Reading a nanobody interface on DivIVA, one mutant at a time

The target is the cell division protein DivIVA from Bacillales; the sequence shown may be one domain of it. Every structure and every binding effect described here is a computed prediction, and nothing has been measured.

Target, DivIVA: MEKKYFTVEEANNLLPELKRELAALKRLKIQFSEHYDQIEQHKKTLLYRHKTKVDEDIIFKKEARMEFMEMEAQTFILNLKALGVEIKNVDAGLIDFPARINDQEVLLCWKEGEEEVSFYHSHKGGFSTREPIQKLMKESDEG

Starting binder, a nanobody numbered sequentially along the chain: QVQLQESGGGLVQPGGSLRLSCAASGTTYRPYGMGWYRQAPGKERELVASIFGVFTIKYAESVEGRFTISRDNVKNTLYLQMNSLKPEDTAMYYCRDRSTDSWGQGTQVTVSS

The two are predicted to dock like this:
Amino acid sequence: MEKKYFTVEEANNLLPELKRELAALKRLKIQFSEHYDQIEQHKKTLLYRHKTKVDEDIIFKKEARMEFMEMEAQTFILNLKALGVEIKNVDAGLIDFPARINDQEVLLCWKEGEEEVSFYHSHKGGFSTREPIQKLMKESDEG
Amino acid sequence: QVQLQESGGGLVQPGGSLRLSCAASGTTYRPYGMGWYRQAPGKERELVASIFGVFTIKYAESVEGRFTISRDNVKNTLYLQMNSLKPEDTAMYYCRDRSTDSWGQGTQVTVSS
């Protein structure tokens, strides 16, 4: 599949879906972490007593559940990638959109909580080096 | 208890590359939270990179863009790909399992011309 390039309007049109999907991925991460902590606590009790067949069955089922949760998360991540966006940081809600503006390849940058896509950065940069989109359009108008 | 064995260290010239491996054994479960740490002579041990499932990868600022952490779930092996090595990266590198707070014995990385 060819790489998708977004206009600012196209990126903004995806935000409602991206907000829902990021929230779902964050909830799945929390569930995974809680399940992991439960398994680790169970295994720690086995330091003080002999492991039984019941313990083995419980741990096996919980590990299988963790594998399923990781597969769900990977599927979710792949679905987001299929929209053509780049997930930079799930916890911070950082999304990049490949874009070509005035023949420049840049990344439109959005952080969860922001009303709209208003920033960009180069492929070598990131959130900390992002600049207002207007600067890119102004630079092009002047040149 | 998990047993961790690091390998892949050595002597390399500045700008070179190394790949460290950390094999995890001694348990029936997969260690999902793992990391690489390093300690230079006379300095405190510091985090280099960590991974938790498919969700979180974190790097120290000094290595971001040059180092890549990854995991092979089939082999229960954690990797650290180190590119563009600098003399400042010279240290003993340790693998850590988050859940058991277990450490490997370390592997020496020396970057020198």

1. Q: Tyr29 sits in the binder's CDR1 and Asp101 in its CDR3. What happens with p.Tyr29Phe + p.Asp101Gly?
A: Predicted affinity stays about the same, so the parent sequence is kept. In the parent sequence, the ring of Tyr29 lies against target Lys43. Phe29 keeps the ring but loses the hydroxyl, and only grazes that lysine. Asp101 has no lasting contact with the target, and neither does Gly101. The likely reading is that little was at stake at either position: one contact weakens, and the other never existed.

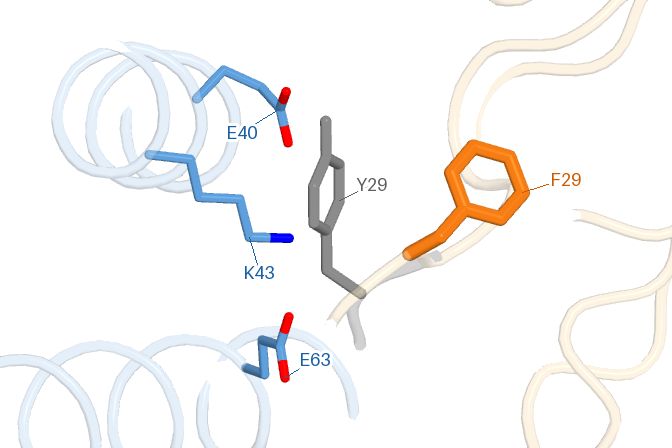
Close-up of p.Tyr29Phe, with the old side chain in gray, the new one in orange and target residues Glu40, Lys43 and Glu63 in blue. Each close-up shows one of several predicted models, with close polar atoms joined by dashes; the text follows the consensus of the predictions, so the two can differ.

2. Q: Gly53 lies in CDR2, between two larger residues, Phe52 and Val54. What does p.Gly53Ser do?
A: This mutant is expected to bind about as well as the parent sequence, which remains the reference. Gly53 has only a light contact with target Glu70. Ser53 instead rests against target Phe32, while neighboring Phe52 gives up its contact with target Ser33. A small gain beside a small loss probably explains the level result.

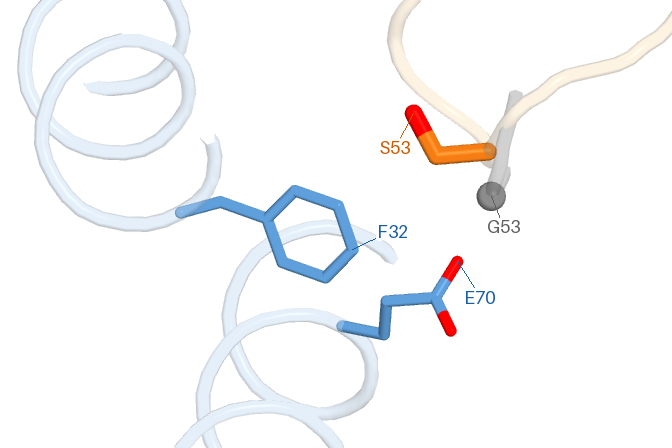
Close-up of p.Gly53Ser, with target residues Phe32 and Glu70.

3. Q: Phe52 and Phe55 are both CDR2 aromatics that face the target's helices. What follows from p.Phe52Ser + p.Phe55Gly?
A: The pair is expected to hurt, and the parent sequence stands. Phe52 packs against target Phe32, Ser33 and Tyr36, and Phe55 against Leu28, Lys29, Phe32 and Ala73. Serine is small and polar, and glycine has no side chain at all, so the likely cause is the loss of two greasy surfaces at once. The mutant's placement is too uncertain for its new contacts to be read, and the two substitutions can't be judged separately.

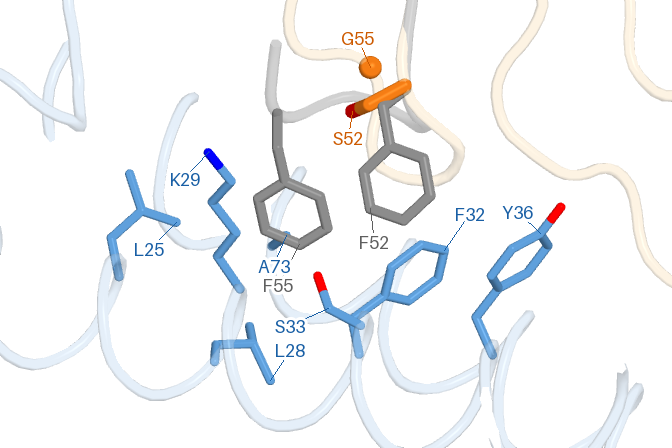
Close-up of p.Phe52Ser + p.Phe55Gly, the mutant laid onto the earlier design's pose, with target residues including Leu28, Lys29, Phe32, Ser33, Tyr36 and Ala73.

4. Q: Thr28 is a CDR1 residue with no lasting target contact, and Phe55 is the CDR2 aromatic seen above. How does p.Thr28Asn + p.Phe55Gly fare?
A: No real change in predicted affinity, and the parent sequence is not replaced. Asn28 makes no lasting contact either. Gly55 keeps only a slight touch on target Lys29, where Phe55 had also covered Leu28, Phe32 and Ala73. That loss would suggest a weaker binder, but the nanobody is modelled in a different pose here. The new pose may make up for the missing ring, though the listed contacts don't show how.

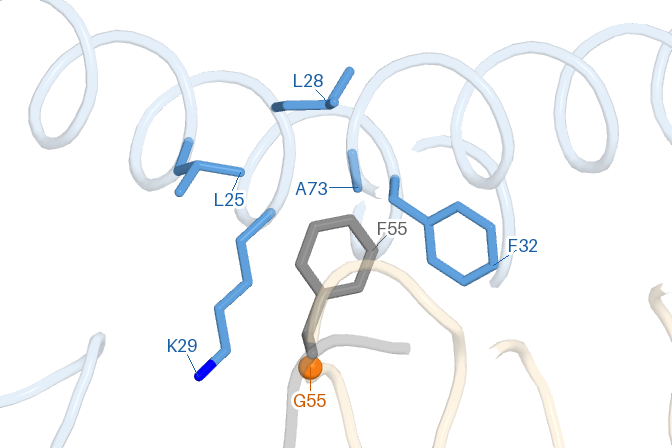
Close-up of p.Phe55Gly, with target residues Leu25, Leu28, Lys29, Phe32 and Ala73.

5. Q: Val54, in CDR2, meets target Glu70 through both its side chain and its backbone, which forms a hydrogen bond. What does p.Tyr29Lys + p.Val54Met do?
A: It is expected to be a weaker binder, so the parent sequence carries on. Tyr29 had packed against target Lys43. A lysine in its place brings a second positive charge toward that one, and this repulsion may contribute. Methionine is still greasy but longer and more flexible than valine. The model gives no dependable placement for the mutant, so the share of each substitution is unknown.

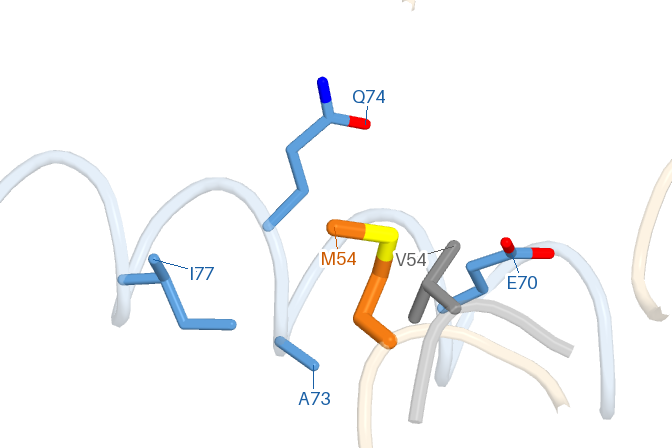
Close-up of p.Val54Met, with target residues Glu70, Ala73, Gln74 and Ile77.

6. Q: Phe55 again, now changed alone. What happens when p.Phe55Val keeps a greasy side chain but drops the aromatic ring?
A: Predicted affinity decreases, and the parent sequence is retained. Phe55 reaches target Leu28, Lys29, Phe32 and Ala73. Valine is also hydrophobic but much smaller, so it probably can't cover the same surface. Its own contacts can't be read with confidence.

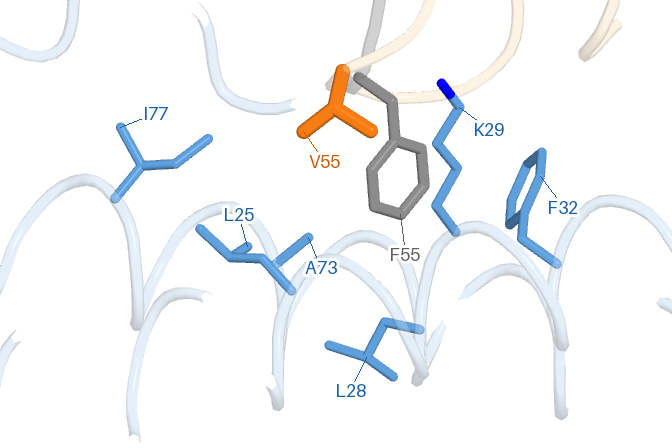
Close-up of p.Phe55Val, with target residues Leu25, Leu28, Lys29, Phe32, Ala73 and Ile77.

7. Q: What if both contact positions in CDR1 and CDR2 become polar, with p.Tyr29Gln + p.Val54His?
A: This mutant is expected to bind less well than the parent sequence, which stays in place. Tyr29 loses its aromatic ring beside target Lys43, and Val54 gives way to a larger, polar ring beside target Glu70. Swapping two partly greasy contacts for polar groups is a plausible cause. The pose is unreliable, and nothing here separates one substitution from the other.

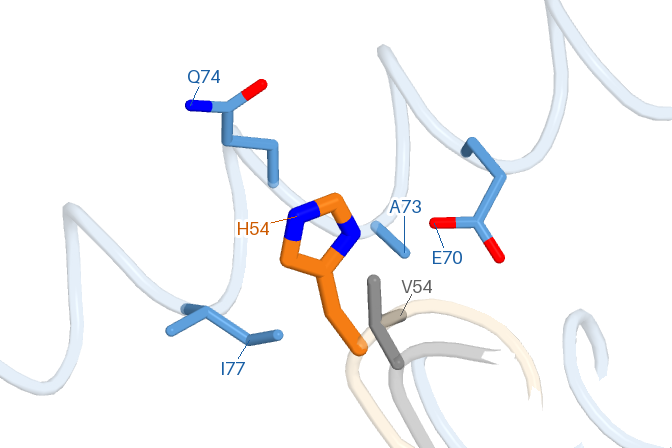
Close-up of p.Val54His, with target residues Glu70, Ala73, Gln74 and Ile77.

8. Q: Ser99, in CDR3, hydrogen-bonds to target Tyr36 and also lies against Glu40. What does p.Phe52His + p.Ser99Arg do?
A: The combination is expected to hurt, leaving the parent sequence unchanged. Phe52 had packed against target Phe32, Ser33 and Tyr36, and histidine is a more polar ring that probably suits this greasy patch less well. Arg99 might seem attractive next to the negative charge of Glu40, but any such benefit does not rescue the pair. No trustworthy pose shows where either new side chain goes.

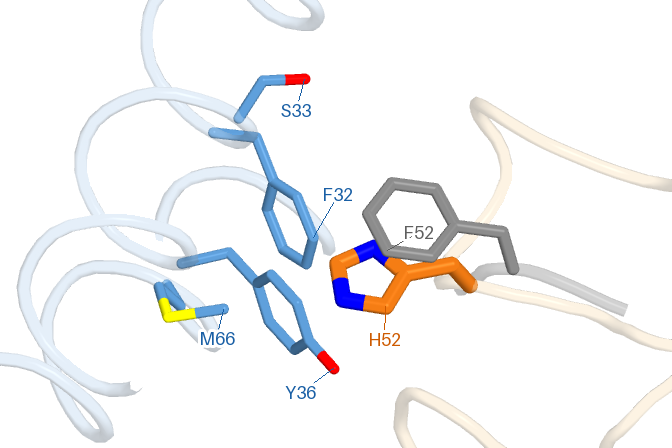
Close-up of p.Phe52His, with target residues Phe32, Ser33, Tyr36 and Met66.

9. Q: Can position 55 keep its aromatic ring and accept a hydroxyl, as in p.Phe55Tyr?
A: Predicted affinity falls, and the parent sequence remains the best. This is the mildest change tried at the position, since only one polar group is added. Phe55 sits among target Leu28, Lys29, Phe32 and Ala73, and the hydroxyl may be poorly accommodated in such largely greasy surroundings. With no confident placement for Tyr55, that stays an inference.

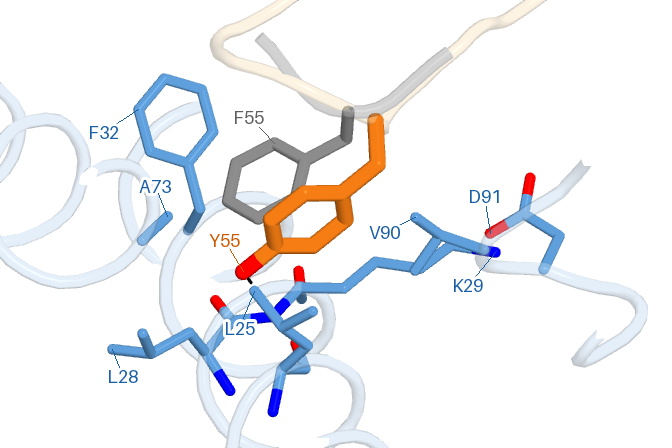
Close-up of p.Phe55Tyr, with target residues including Leu28, Lys29, Phe32, Ala73, Val90 and Asp91.

10. Q: And a small, fully polar side chain at the same place, p.Phe55Asn?
A: A weaker binder is expected, so the parent sequence is kept. Asparagine has neither the ring nor the greasy surface that Phe55 lays against target Leu28, Phe32 and Ala73. Its polarity is the likely problem. As with the other single substitutions here, the mutant's contacts are not reliably modelled.

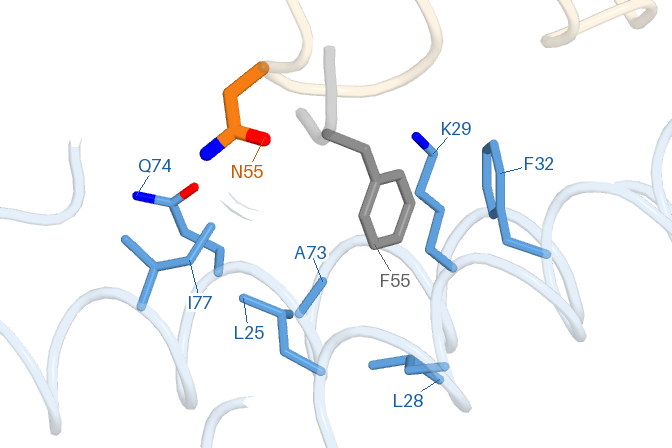
Close-up of p.Phe55Asn, the mutant laid onto the earlier design's pose, with target residues including Leu28, Lys29, Phe32 and Ala73.

11. Q: Position 29 in CDR1 and position 99 in CDR3 change together in p.Tyr29Phe + p.Ser99Gly. What is the effect?
A: Predicted affinity increases, and this mutant becomes the new parent sequence, carrying both substitutions forward. Phe29 no longer holds a lasting contact with target Lys43. Gly99 loses the serine's contact with Glu40 but still hydrogen-bonds to Tyr36, now through its backbone. Next to it, binder Arg98 comes to pack against Tyr36, which may be part of the gain. The first mutant paired p.Tyr29Phe with a different change and came out level, but that doesn't prove that p.Ser99Gly alone is responsible.

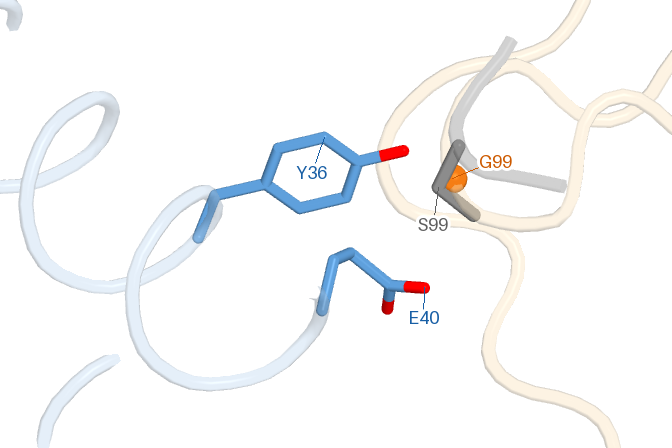
Close-up of p.Ser99Gly, with target residues Tyr36 and Glu40.

12. Q: Arg30 is a positively charged CDR1 residue. In the new parent sequence it only brushes target Glu63. What does p.Arg30Ala do?
A: A large drop in predicted affinity, so Arg30 stays. Alanine removes the positive charge from a region where the target presents acidic residues, Glu63 and Glu67, and that is the likeliest cause. In the starting design, Arg30 formed a salt bridge with Glu67. Still, the light contact seen in the current parent sequence doesn't account for the size of the loss, and the mutant's pose is uncertain.

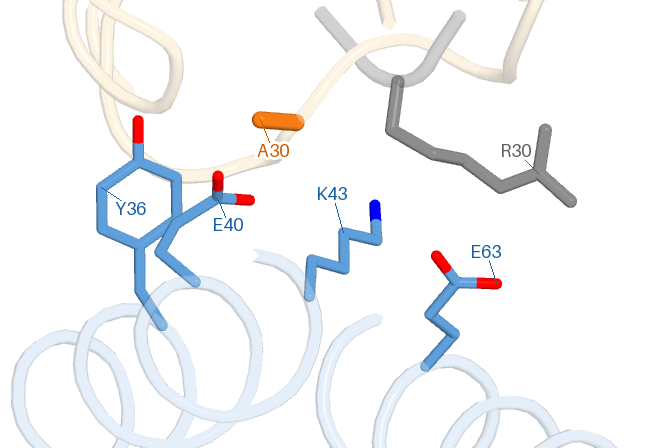
Close-up of p.Arg30Ala, the mutant laid onto the earlier design's pose, with target residues Tyr36, Glu40, Lys43 and Glu63.

13. Q: p.Gly53Ser returns, this time in the new parent sequence. Does the CDR2 glycine behave as before?
A: No: the substitution is now expected to be much worse, and Gly53 is kept. Gly53 lightly touches target Phe32 and Glu70. The same change was neutral in the starting design, so its effect depends on the rest of the binder. Serine is larger than glycine, and the new arrangement may have less room for it, but without a confident pose the contacts can't confirm this.

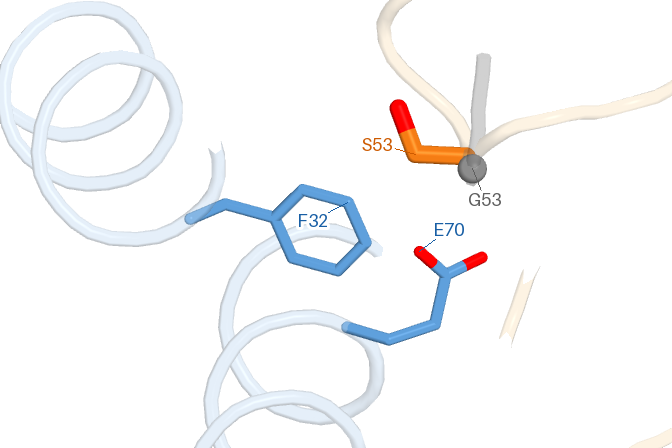
Close-up of p.Gly53Ser in the newer parent sequence, with target residues Phe32 and Glu70.

14. Q: Thr28 in CDR1 has no lasting target contact, while Thr56 in CDR2 hydrogen-bonds to target Lys29. What does p.Thr28Ile + p.Thr56Ser do?
A: It is expected to be a stronger binder, and both substitutions enter the parent sequence. Ile28 gains a faint contact with target Lys43. Ser56 loses the hydrogen bond to Lys29 and shows no lasting contact in its place. On paper that looks like a poor trade, so the contacts don't explain the improvement, and it can't be assigned to either substitution.

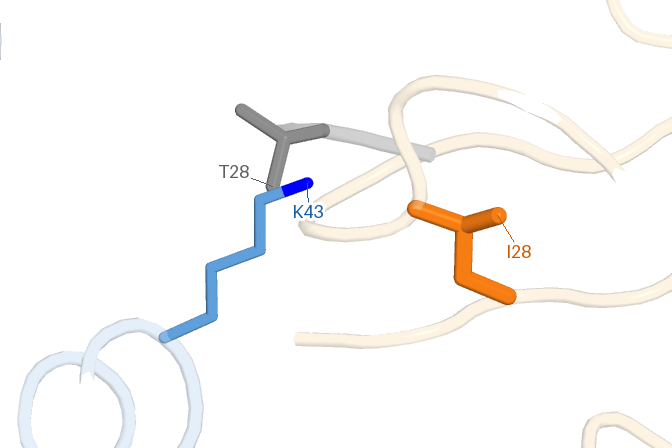
Close-up of p.Thr28Ile, the old binder laid onto the new pose, with target residue Lys43.

15. Q: Thr100 is a CDR3 residue at the edge of the interface, just touching target Glu40. What does p.Thr100Ser change?
A: Predicted affinity goes up, and Ser100 is carried forward. The swap removes one methyl group and keeps the hydroxyl. Ser100 touches Glu40 as lightly as Thr100 did, so the visible contacts give no reason for the gain.

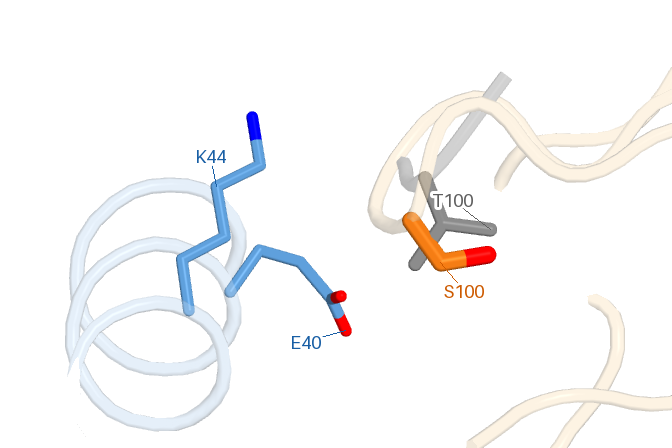
Close-up of p.Thr100Ser, with target residues Glu40 and Lys44.

16. Q: p.Phe29Tyr puts the original tyrosine back into CDR1. What happens in the current parent sequence?
A: Predicted affinity decreases sharply, so Phe29 is kept. By this stage Phe29 packs against target Glu63 and Glu67, whereas Tyr29 only skims Glu67. That lost packing is the probable reason. The reversal also moves binder Asp97 away from target Glu40, which ought to ease a repulsion between like charges, yet the mutant still falls well behind.

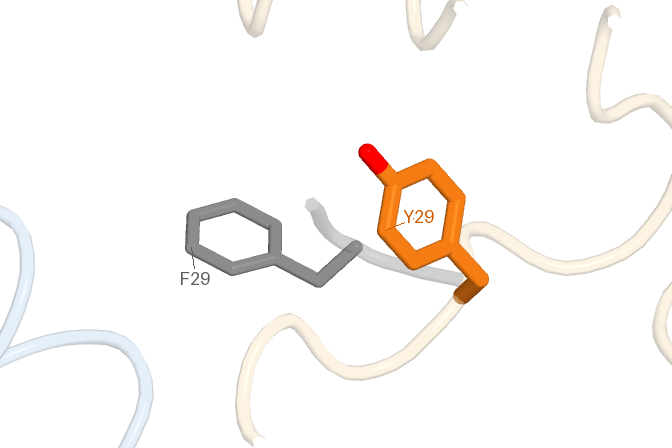
Close-up of p.Phe29Tyr, the old binder laid onto the new pose, with no target residue near enough to be drawn.

17. Q: Tyr32, in CDR1, packs against target Phe32, Tyr36, Met66 and Glu70. What does the larger ring of p.Tyr32Trp bring?
A: Hardly any difference in predicted affinity, and Tyr32 stays in the parent sequence. Trp32 keeps all of those contacts and adds one with Glu67. Both side chains are large aromatics, which probably explains why the exchange is tolerated, and the extra contact brings no visible advantage.

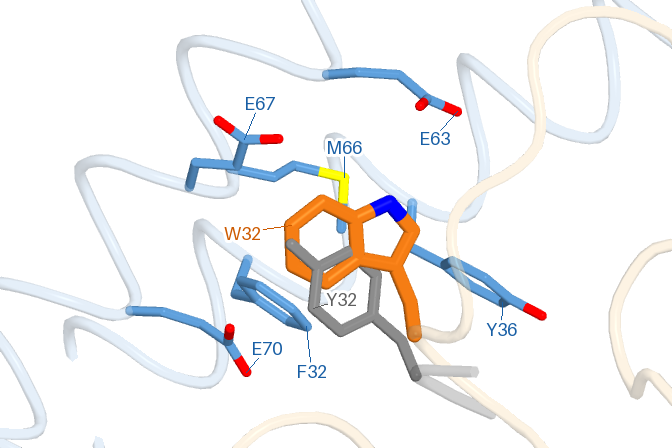
Close-up of p.Tyr32Trp, with target residues Phe32, Tyr36, Glu63, Met66, Glu67 and Glu70.

The best design overall is therefore the parent sequence from mutant 15. It combines p.Thr28Ile, p.Tyr29Phe, p.Thr56Ser, p.Ser99Gly and p.Thr100Ser, and it is predicted to bind far better than the starting nanobody, with a moderately confident interface.

Final design: QVQLQESGGGLVQPGGSLRLSCAASGTIFRPYGMGWYRQAPGKERELVASIFGVFSIKYAESVEGRFTISRDNVKNTLYLQMNSLKPEDTAMYYCRDRGSDSWGQGTQVTVSS

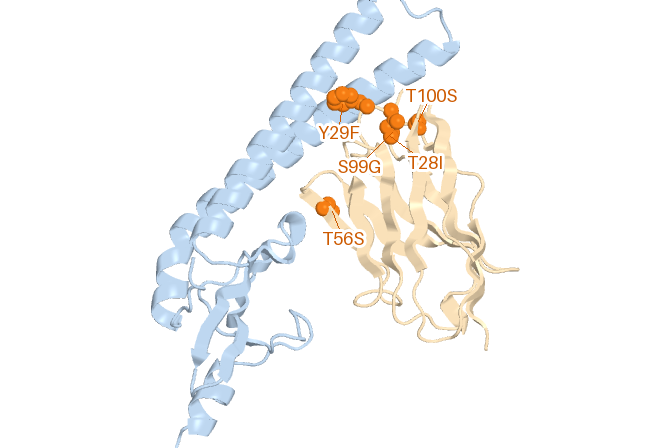
The whole final complex, with the target in pale blue, the binder in pale orange and the side chains that differ from the start as orange spheres.

What this target wants from a binder

The predictions favor a greasy, aromatic center with positive charge around it. The target offers a helical surface where Leu28, Phe32, Tyr36, Met66 and Ala73 sit among many charged residues.

Position 55 is the clearest greasy contact. Phenylalanine is favored there: valine, tyrosine and asparagine each lower predicted affinity on their own. Glycine is less clear, since it was level in one pair, in a different pose, and worse in another. Position 52 also appears to want phenylalanine, although serine and histidine were tried only alongside other changes. At position 32 a large aromatic is enough, and tyrosine and tryptophan do about equally well. Valine at position 54 is a sensible choice to keep, but its replacements were never tested alone.

Position 29 depends on its surroundings. Phenylalanine and tyrosine looked alike in the starting design, at least when Asp101 changed too, but the later design strongly favors phenylalanine. Lysine and glutamine appeared only in losing pairs. Position 53 shows the same dependence: serine was harmless at first and costly later, so glycine is the safer choice.

For charge, keep arginine at position 30, near target Glu63 and Glu67. In the final model, binder Arg71 also forms a salt bridge with target Glu70, and Arg98 forms one with Asp37. Neither was tested by substitution. Binder Asp97 lies near target Glu40, an apparent clash of like charges that was never changed directly.

In CDR3, glycine at 99 and serine at 100 belong to the best design. Serine's benefit was seen alone, while glycine's came together with Phe29. Isoleucine at 28 and serine at 56 also arrived as a pair, so neither can be credited separately.

The main things to avoid are shrinking or adding polarity at position 55, removing the positive charge at position 30, and assuming that a substitution that is neutral in one design will stay neutral in the next.